# Shaping a minibinder against an SDR oxidoreductase

The target is an NAD(P)-dependent oxidoreductase of the short-chain dehydrogenase/reductase (SDR) family, from Stappiaceae. Its site combines several loops, one rich in glycine, with helices bearing charged and nonpolar side chains.

Target sequence: MSKRIVITGGAAGIGRAIAERFLQDENRVAICDADPTAVAAFQTLYPQAIAKVADVTSEAGMETFFNDVETAWQSVDIVCANAGTGGPAGGIETLQYDDWQRCIATNVHGSFLTCRWAAKLMKKQGSGAIVLTSSTAGIMGYPLRSPYAAAKWAVVGMTKTLAMELGPHGIRVNAVCPGAVEGPRMDRIVANEAAARGVTEGEIRASYVTGVSMKTWVTAQDVANTVHFLASQAGNKISGQVLSIDGNTETLAP

The starting binder has three helices and 64 residues: VSDADLTEEDRYALHVIRMGDNDDFDDAQFANLRRLALGLVADNPELARPVQAIMDAIEELGRR

Predicted structure:
């Protein structure tokens, strides 16, 4: 039987990989994303999916998106609260308050709005699974990235608390913590540094993973496969867990 | 590509500069990253070209 999956931040990166992984199993997928170009491209590739432009920090905008989903489906099996932003970089004394606020709003308040809706709907159903996207920065320190780390730690706190609250209603809640994820953006950065240094791209890629036990990058598909597992029947007794997909990050300060 | 000669603070800066490829970077966040890059290069002039190459890529990726 096909499942109904909602993914925030679903038009690009990890969110898109999650959406595509569920679509491969002929499931029904709805995504939202703040980037209208990415949403349009997603809708073109997947005309049967629901794809809407929405900012996870806008309560009114998200209410509209959630109403569209409820009108189309009446129920939802899986919600992936995945939208996020990296926030500002710098020593804490150099950070601007507005930049801090935007990081917290997207990562924390956006997760709240999505989880609040999911909980209300899933309690009526007596079933559901919620997966939140945190980060390795949500379970360890990350120098020069304090807003992001604070936000991703808060997502872990939400995961643990909601798993307790929602468990009696047949709802599972887990978080995933991705490590260093490959992608076209990282490819450009790696290529530019390698050319400037006169070394191979492989040498530059190796330098990114010196703090990782397996000495490996991960793919968006690696993350999506774990999300799919957590949401599947195989994950039926897994709740309240925080699971890293990173090859074992020993430090974010290598 | 030897991080062994960097101070701990400079290694932190280099790591964050390399990982600063977030889609949501705006001009204010990029200004902070530029400050880190300038400090890193001031301490380590031999890194001027590779750091500039990284910053050029980030700036291009941040424009939509």
């Amino acid at each position: 039987m096909s499942k109904r999956i909602v993914i925030t931040g679903g038009a690009a990166g990890i969110g898109r990989a999650i959406a595509e992984r569920f679509l491969q199993d002929e499931n029904r997928v709805a995504i939202c994303d703040a980037d209208p170009t990415a949403v349009a491209a997603f809708q073109t590739l997947y005309p049967q999916a629901i794809a809407k432009v929405a900012d996870v920090t806008s309560e009114a905008g998200m209410e509209t998106f959630f109403n569209d989903v409820e009108t189309a489906w009446q129920s939802v099996d899986i919600v992936c609260a995945n939208a996020g932003t990296g926030g500002p970089a710098g020593g804490i004394e150099t950070l601007q308050y507005d930049d801090w606020q935007r990081c917290i709003a997207t990562n924390v308040h956006g997760s709240f709005l999505t989880c609040r809706w999911a909980a209300k709907l899933m309690k009526k159903q007596g079933s559901g699974a919620i997966v939140l996207t945190s980060s390795t920065a949500g379970i360890m320190g990350y120098p020069l990235r304090s807003p992001y780390a604070a936000a991703k730690w808060a997502v872990v706190g939400m995961t643990k608390t909601l798993a307790m609250e929602l468990g009696p209603h047949g709802i599972r809640v887990n978080a995933v913590c991705p490590g260093a994820v490959e992608g076209p953006r990282m490819d450009r950065i790696v290529a530019n540094e390698a050319a400037a240094r006169g070394v191979t791209e492989g040498e530059i890629r190796a330098s990114y993973v010196t703090g990782v036990s397996m000495k490996t990058w991960v793919t968006a598909q690696d993350v999506a496969n774990t999300v799919h597992f957590l949401a599947s029947q195989a994950g039926n007794k897994i709740s309240g867990q925080v699971l890293s997909i990173d090859g074992n990050t020993e430090t974010l300060a290598p | 590509v030897s991080d062994a000669d960097l101070t701990e603070e400079d290694r932190y800066a280099l790591h964050v500069i390399r990982m600063g490829d977030n889609d949501d970077f705006d001009d204010a966040q990029f200004a902070n990253l530029r400050r880190l890059a300038l400090g890193l290069v001031a301490d380590n002039p031999e890194l001027a070209r590779p750091v500039q190459a990284i910053m050029d890529a980030i700036e291009e990726l941040g424009r939509r």

All structures and binding changes here come from a computational model that assesses predicted interfaces, and none is measured. Each candidate adds swaps to the baseline, the best design so far, and they carry forward only if it becomes the new baseline. Residues cited with numbers above 64 belong to the target, and the rest to the binder.

## 1. Tyr12Val + Asp21Leu + Asn22His

Tyr12, in the first helix, rests on target Pro143, Leu144 and Ala253. In the following loop, Asp21 touches Met186 and Asn22 touches Gly86. Predicted binding places this candidate above the baseline, which it replaces.

Val12 keeps the same partners, Leu21 hydrogen-bonds to Arg185 through backbone, and His22 grazes that arginine. A compact valine may suffice for the nonpolar patch, but the three swaps share the credit.

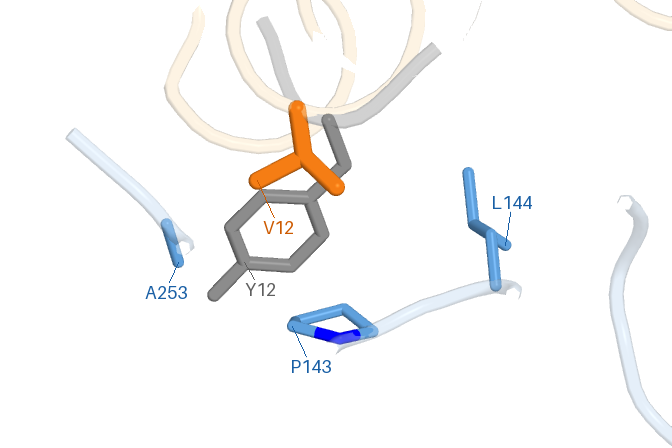
Tyr12Val, old side chain gray and new orange, beside target Pro143, Leu144 and Ala253 in blue. Here and below, any dashes link polar atoms that lie close in one sampled model; the text follows the consensus of the predictions, so the two can differ.

## 2. Val12Leu + Asn32Glu

Val12 sits on the Pro143 patch, and Asn32, in the second helix, hydrogen-bonds to target Thr94. The variant looks like a far worse binder than the baseline in the prediction.

No reliable bound arrangement emerges, so contacts cannot explain the loss. Leucine's different branching or glutamate's charge could be responsible.

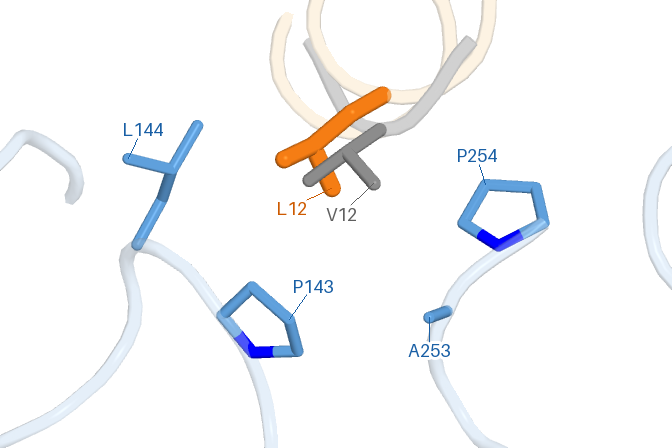
Val12Leu beside target Pro143, Leu144, Ala253 and Pro254.

## 3. Val12Tyr + Met19His

Val12 covers the Pro143 patch, while Met19, further along the helix, leans on target Tyr208. If these swaps are introduced, binding is expected to weaken.

Both new residues retain those partners, but the hydrogen bonds from Leu21 and Asn32 disappear. Histidine may be a poorer nonpolar partner for Tyr208, or the restored tyrosine may shift the binder.

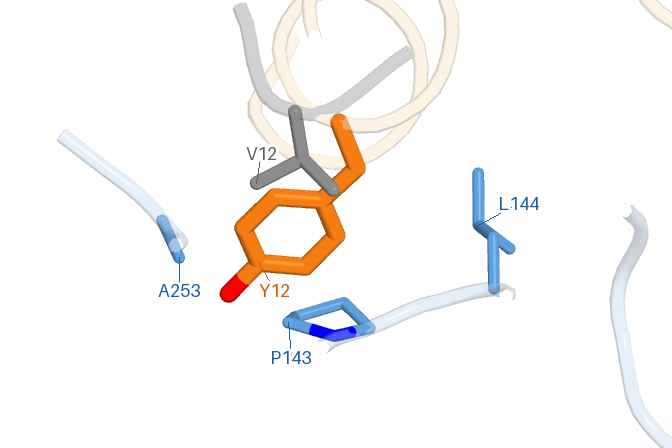
Val12Tyr beside target Pro143, Leu144 and Ala253.

## 4. Ala13Val + Leu61Val

Ala13 brushes target Leu144, and Leu61, in the third helix, lies against Arg185 and Arg188. With this pair, the binder ends up with weaker predicted binding.

Val13 packs against Leu144 and Val61 still meets both arginines, but Asn32 loses its bond to Thr94. Valine's low helix propensity may count against both swaps.

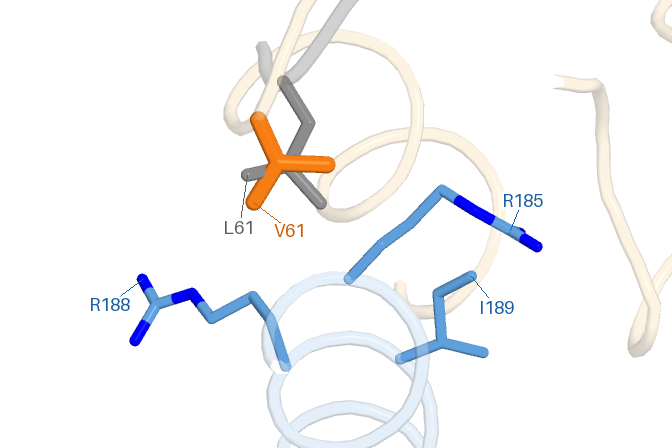
Leu61Val beside target Arg185, Arg188 and Ile189.

## 5. Val1Leu + Leu33Glu

Terminal Val1 only skims target Arg197, as does second-helix Leu33 with Ala89. The candidate behaves in the model as a severely compromised binder.

Its placement is uncertain. Leu33 may support the binder's own fold, a role that charged glutamate would fill poorly.

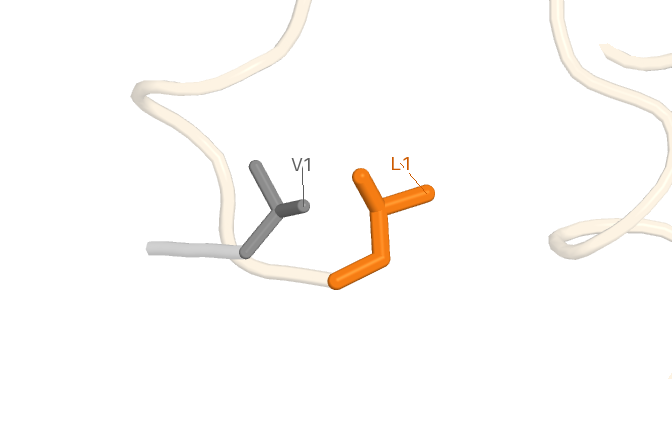
Val1Leu, with no target residue near enough to draw.

## 6. Asp23Ser + Pro50Arg + Ile58Trp

Loop residue Asp23 touches target Thr85 and hydrogen-bonds to the Gly86 backbone. In the third helix, Pro50 meets Arg197 and Ile58 meets Ile189. With these swaps, the binder likely ranks far below the baseline.

The model cannot place it convincingly. Charge repulsion at Arg197 and crowding by tryptophan are both plausible, as is the loss of aspartate.

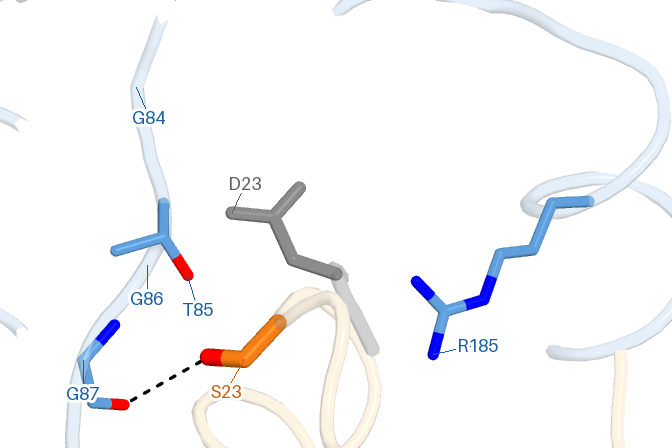
Asp23Ser beside target Thr85, Gly86, Gly87 and Arg185.

## 7. Gln29Asn + Gly62Gln

Gln29, in the second helix, contacts target Pro88 and Asp99, while Gly62 lightly touches Arg185. Computed binding puts this candidate above the baseline, and both swaps carry forward.

Asn29 keeps Pro88 and hydrogen-bonds to the Ala89 backbone. His22 now packs against Ala180 and bonds to the Val181 backbone. The shorter amide may suit the target loop, while Gln62, with no lasting target contact, may steady its own helix.

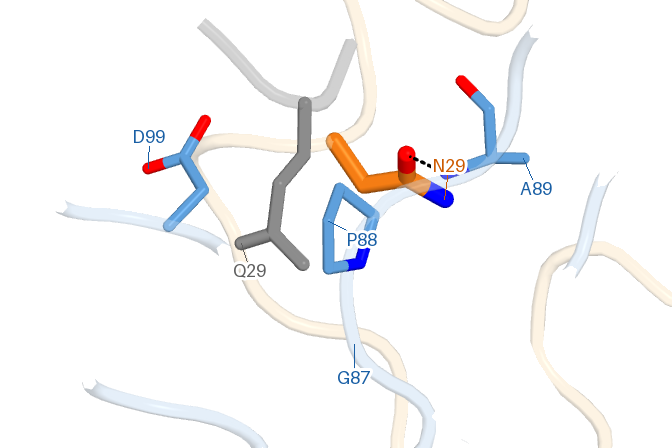
Gln29Asn beside target Gly87, Pro88, Ala89 and Asp99.

## 8. Glu8Pro + Leu61Glu

Glu8, in the first helix, has no persistent target partner, and Leu61 lies against Arg185 and Arg188. The variant looks like a better binder in the model and becomes the baseline.

Glu61 stays against Arg185 and forms a salt bridge with Arg188, which binder Glu60 gives up. Complementary charge probably helps, although Pro8, still without a steady contact, could contribute by stiffening the backbone.

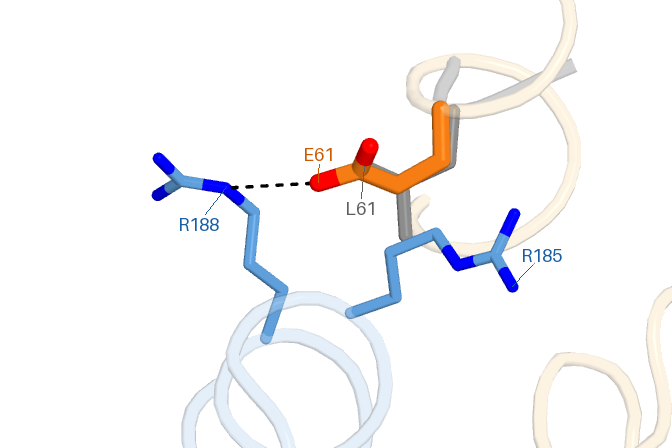
Leu61Glu beside target Arg185 and Arg188.

## 9. Val12Arg + Asn29Gln

Val12 occupies the nonpolar patch, and Asn29 holds target Pro88 and Ala89. If both are replaced, binding is predicted to weaken sharply.

Arg12 loses Leu144, and Gln29 moves to Thr85 and Gly87. Leu21 also leaves Arg185 and Ile189. A long, charged side chain probably suits the patch poorly, though the longer amide may also cost something.

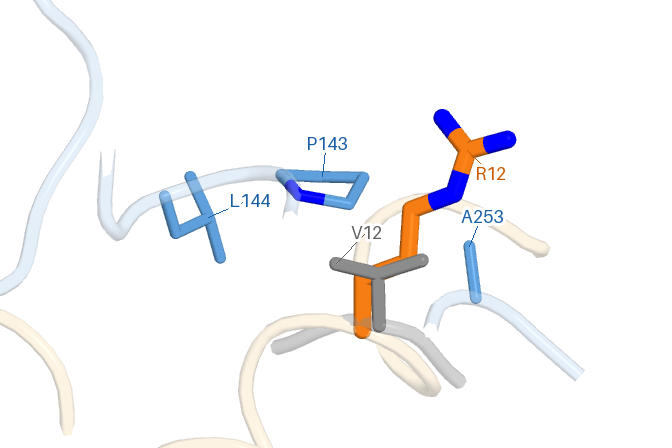
Val12Arg beside target Pro143, Leu144 and Ala253.

## 10. Asp3Trp + His22Phe + Ala53Tyr

Asp3, near the amino terminus, forms a salt bridge with target Arg197. His22 bonds to Val181, and third-helix Ala53 sits against Asn192. As for this trio, computed binding ends up much worse.

Trp3 turns to Pro254, Phe22 adds Glu182, and Tyr53 adds Ile189. However, the salt bridge and the hydrogen bonds at positions 22 and 53 vanish. Extra aromatic packing apparently fails to repay the polar losses.

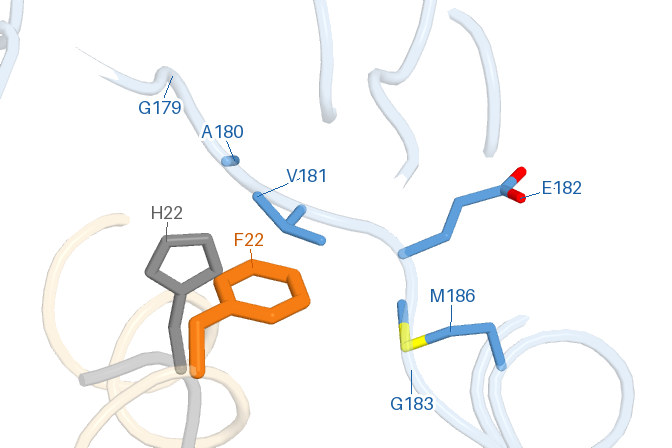
His22Phe beside target Ala180, Val181, Glu182 and Met186.

## 11. Leu21Glu + Ile54Arg

Leu21 packs against target Arg185 and Ile189, and third-helix Ile54 against Ile189 and Glu193. The candidate behaves as a badly impaired binder in the prediction.

No dependable complex is found. Each new charge has an opposite one nearby, but both probably spoil the nonpolar cover over Ile189.

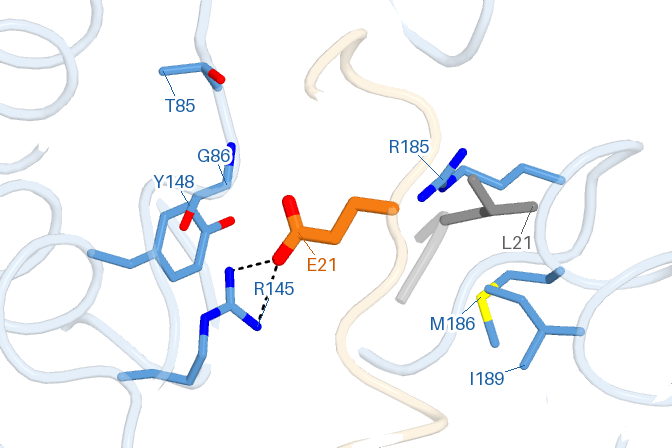
Leu21Glu beside target Arg145, Arg185, Met186 and Ile189.

## 12. Asp26Ser + Glu61Arg

Loop residue Asp26 forms a salt bridge with target Arg102, as does Glu61 with Arg188. With these swaps, predicted binding falls far below the baseline.

Ser26 manages only a hydrogen bond to Arg102, and Arg61 finds no stable partner. Losing both bridges and placing a positive charge near arginines probably outweighs the bridge Glu60 regains.

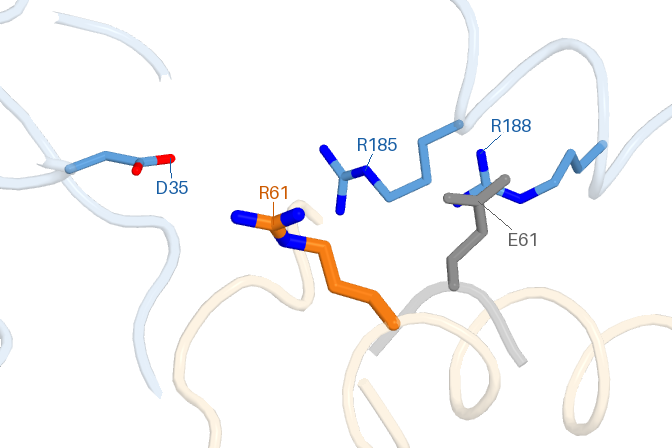
Glu61Arg beside target Arg185 and Arg188.

## 13. Asp23Met + Ile58Val

In this baseline, Asp23 forms a salt bridge with target Arg145 and a hydrogen bond with Tyr148. Ile58 rests on Ile189. The model places the candidate well below the baseline.

Val58 retains its partner. Met23 touches Ala89 and Arg145 but makes neither polar bond, and His22 loses its bond to Val181. This suggests that the aspartate helps position the loop.

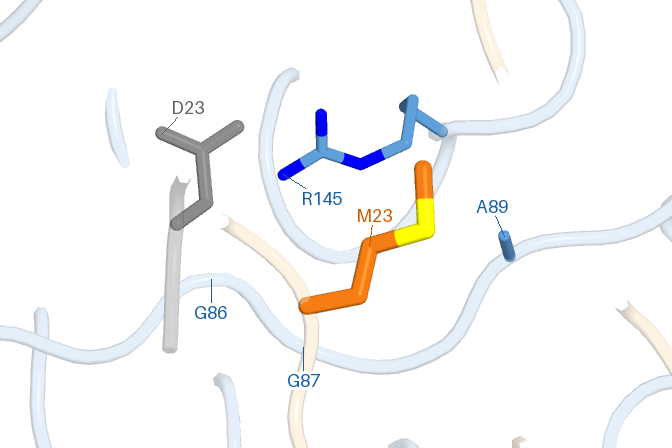
Asp23Met, with the old binder laid onto the new pose, beside target Gly86, Gly87, Ala89 and Arg145.

## 14. Arg35Met + Glu61Met

Arg35, in the second helix, grazes target Thr94, while Glu61 pairs with Arg188. The variant looks like a much weaker binder in the model.

Met35 holds no regular contact. Met61 spreads over Arg185, Arg188 and Ile189, while Leu21 loses Arg185 and Ile189. Methionine may displace that leucine, and it cannot supply glutamate's charge.

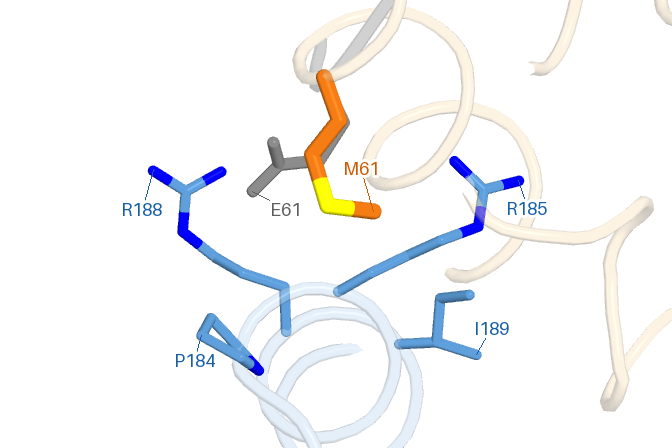
Glu61Met beside target Arg185, Arg188 and Ile189.

## 15. Asp23Glu + Leu33Phe + Ala57Gly

Asp23 engages target Arg145 and Tyr148, Leu33 skims Ala89, and third-helix Ala57 rests on Ile189 and Asn192. If these swaps are made, binding is expected to drop steeply.

Glu23 keeps the salt bridge but loses Tyr148. Phe33 packs against Ala89, while Gly57 leaves Ile189. Length may matter alongside charge at position 23, and glycine may loosen the helix.

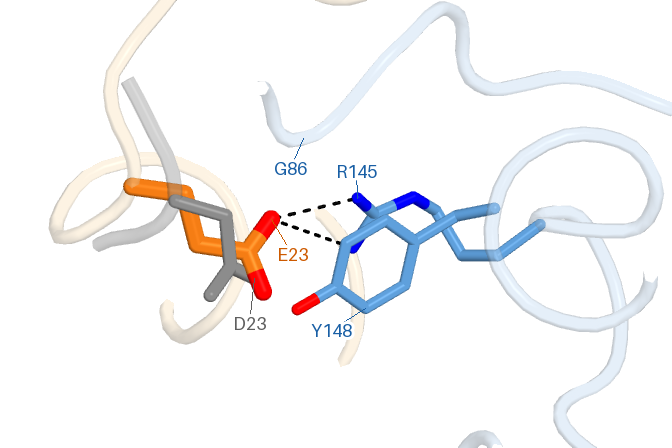
Asp23Glu beside target Gly86, Arg145 and Tyr148.

## 16. Arg18Phe + Ala53Met

Arg18, in the first helix, forms a salt bridge with target Glu193 and hydrogen bonds with Ser207 and Tyr208, despite nearby Arg197. Ala53 sits against Asn192. With this pair, the binder ends up with far poorer modelled binding.

The complex is too uncertain to interpret. Phenylalanine cannot reproduce arginine's polar network, and methionine may crowd Asn192.

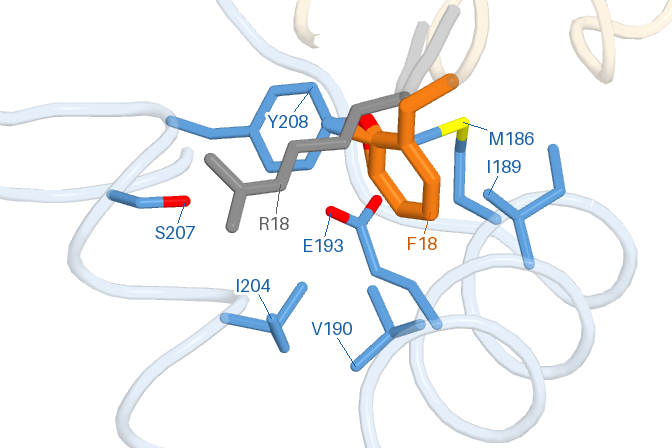
Arg18Phe beside target Glu193, Ser207 and Tyr208.

## 17. Phe25Asp + Arg64Met

Loop residue Phe25 lies across target Gly86, Gly87 and Arg145. Terminal Arg64 sits near the like-charged Arg188. The candidate behaves as a weaker binder in the prediction.

Met64 removes that repulsion, and Asp25 hydrogen-bonds to both glycine backbones. Yet position 25 loses Arg145, and Leu21 loses its packing. The ring may seat the loop better than the new bonds do.

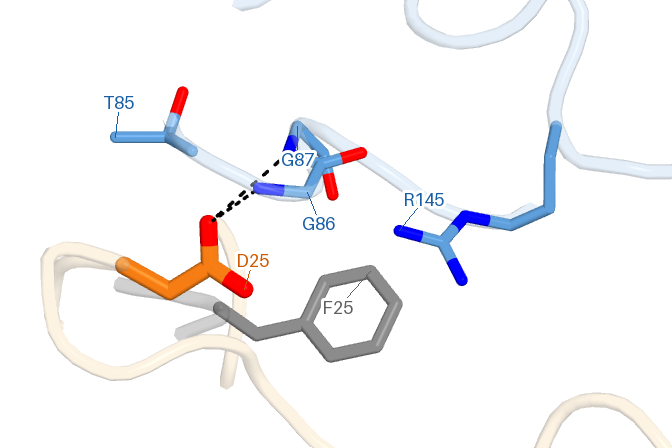
Phe25Asp beside target Thr85, Gly86, Gly87 and Arg145.

## What the target wants

Candidate 8 is the best overall, with a confidently modelled interface and far better predicted binding than the start. It carries Glu8Pro + Tyr12Val + Asp21Leu + Asn22His + Gln29Asn + Leu61Glu + Gly62Gln.

Final sequence: VSDADLTPEDRVALHVIRMGLHDDFDDANFANLRRLALGLVADNPELARPVQAIMDAIEEEQRR

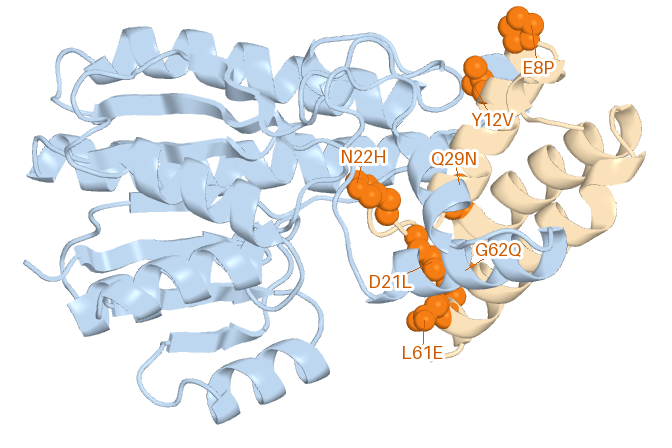
The final complex, target pale blue and binder pale orange, with side chains that differ from the start as orange spheres.

Every candidate combines swaps, so preferences at single positions remain inferences. The predictions favor compact Val12 on the target's Pro143 patch, Met19 against Tyr208, and Phe25 over the glycine-rich loop. Target Ile189 appears to want nonpolar cover from Leu21, Ile54, Ala57 and Ile58.

They also favor acids at binder positions 3, 23, 26 and 61, facing target Arg197, Arg145, Arg102 and Arg188 respectively, with Arg18 opposite Glu193. His22 and Asn29 supply hydrogen bonds to the target's backbone, and short Asp23 adds one to Tyr148.

The predictions argue against charges on the nonpolar patches, new arginines facing target arginines, bulk at position 53, and trading polar bonds for extra packing.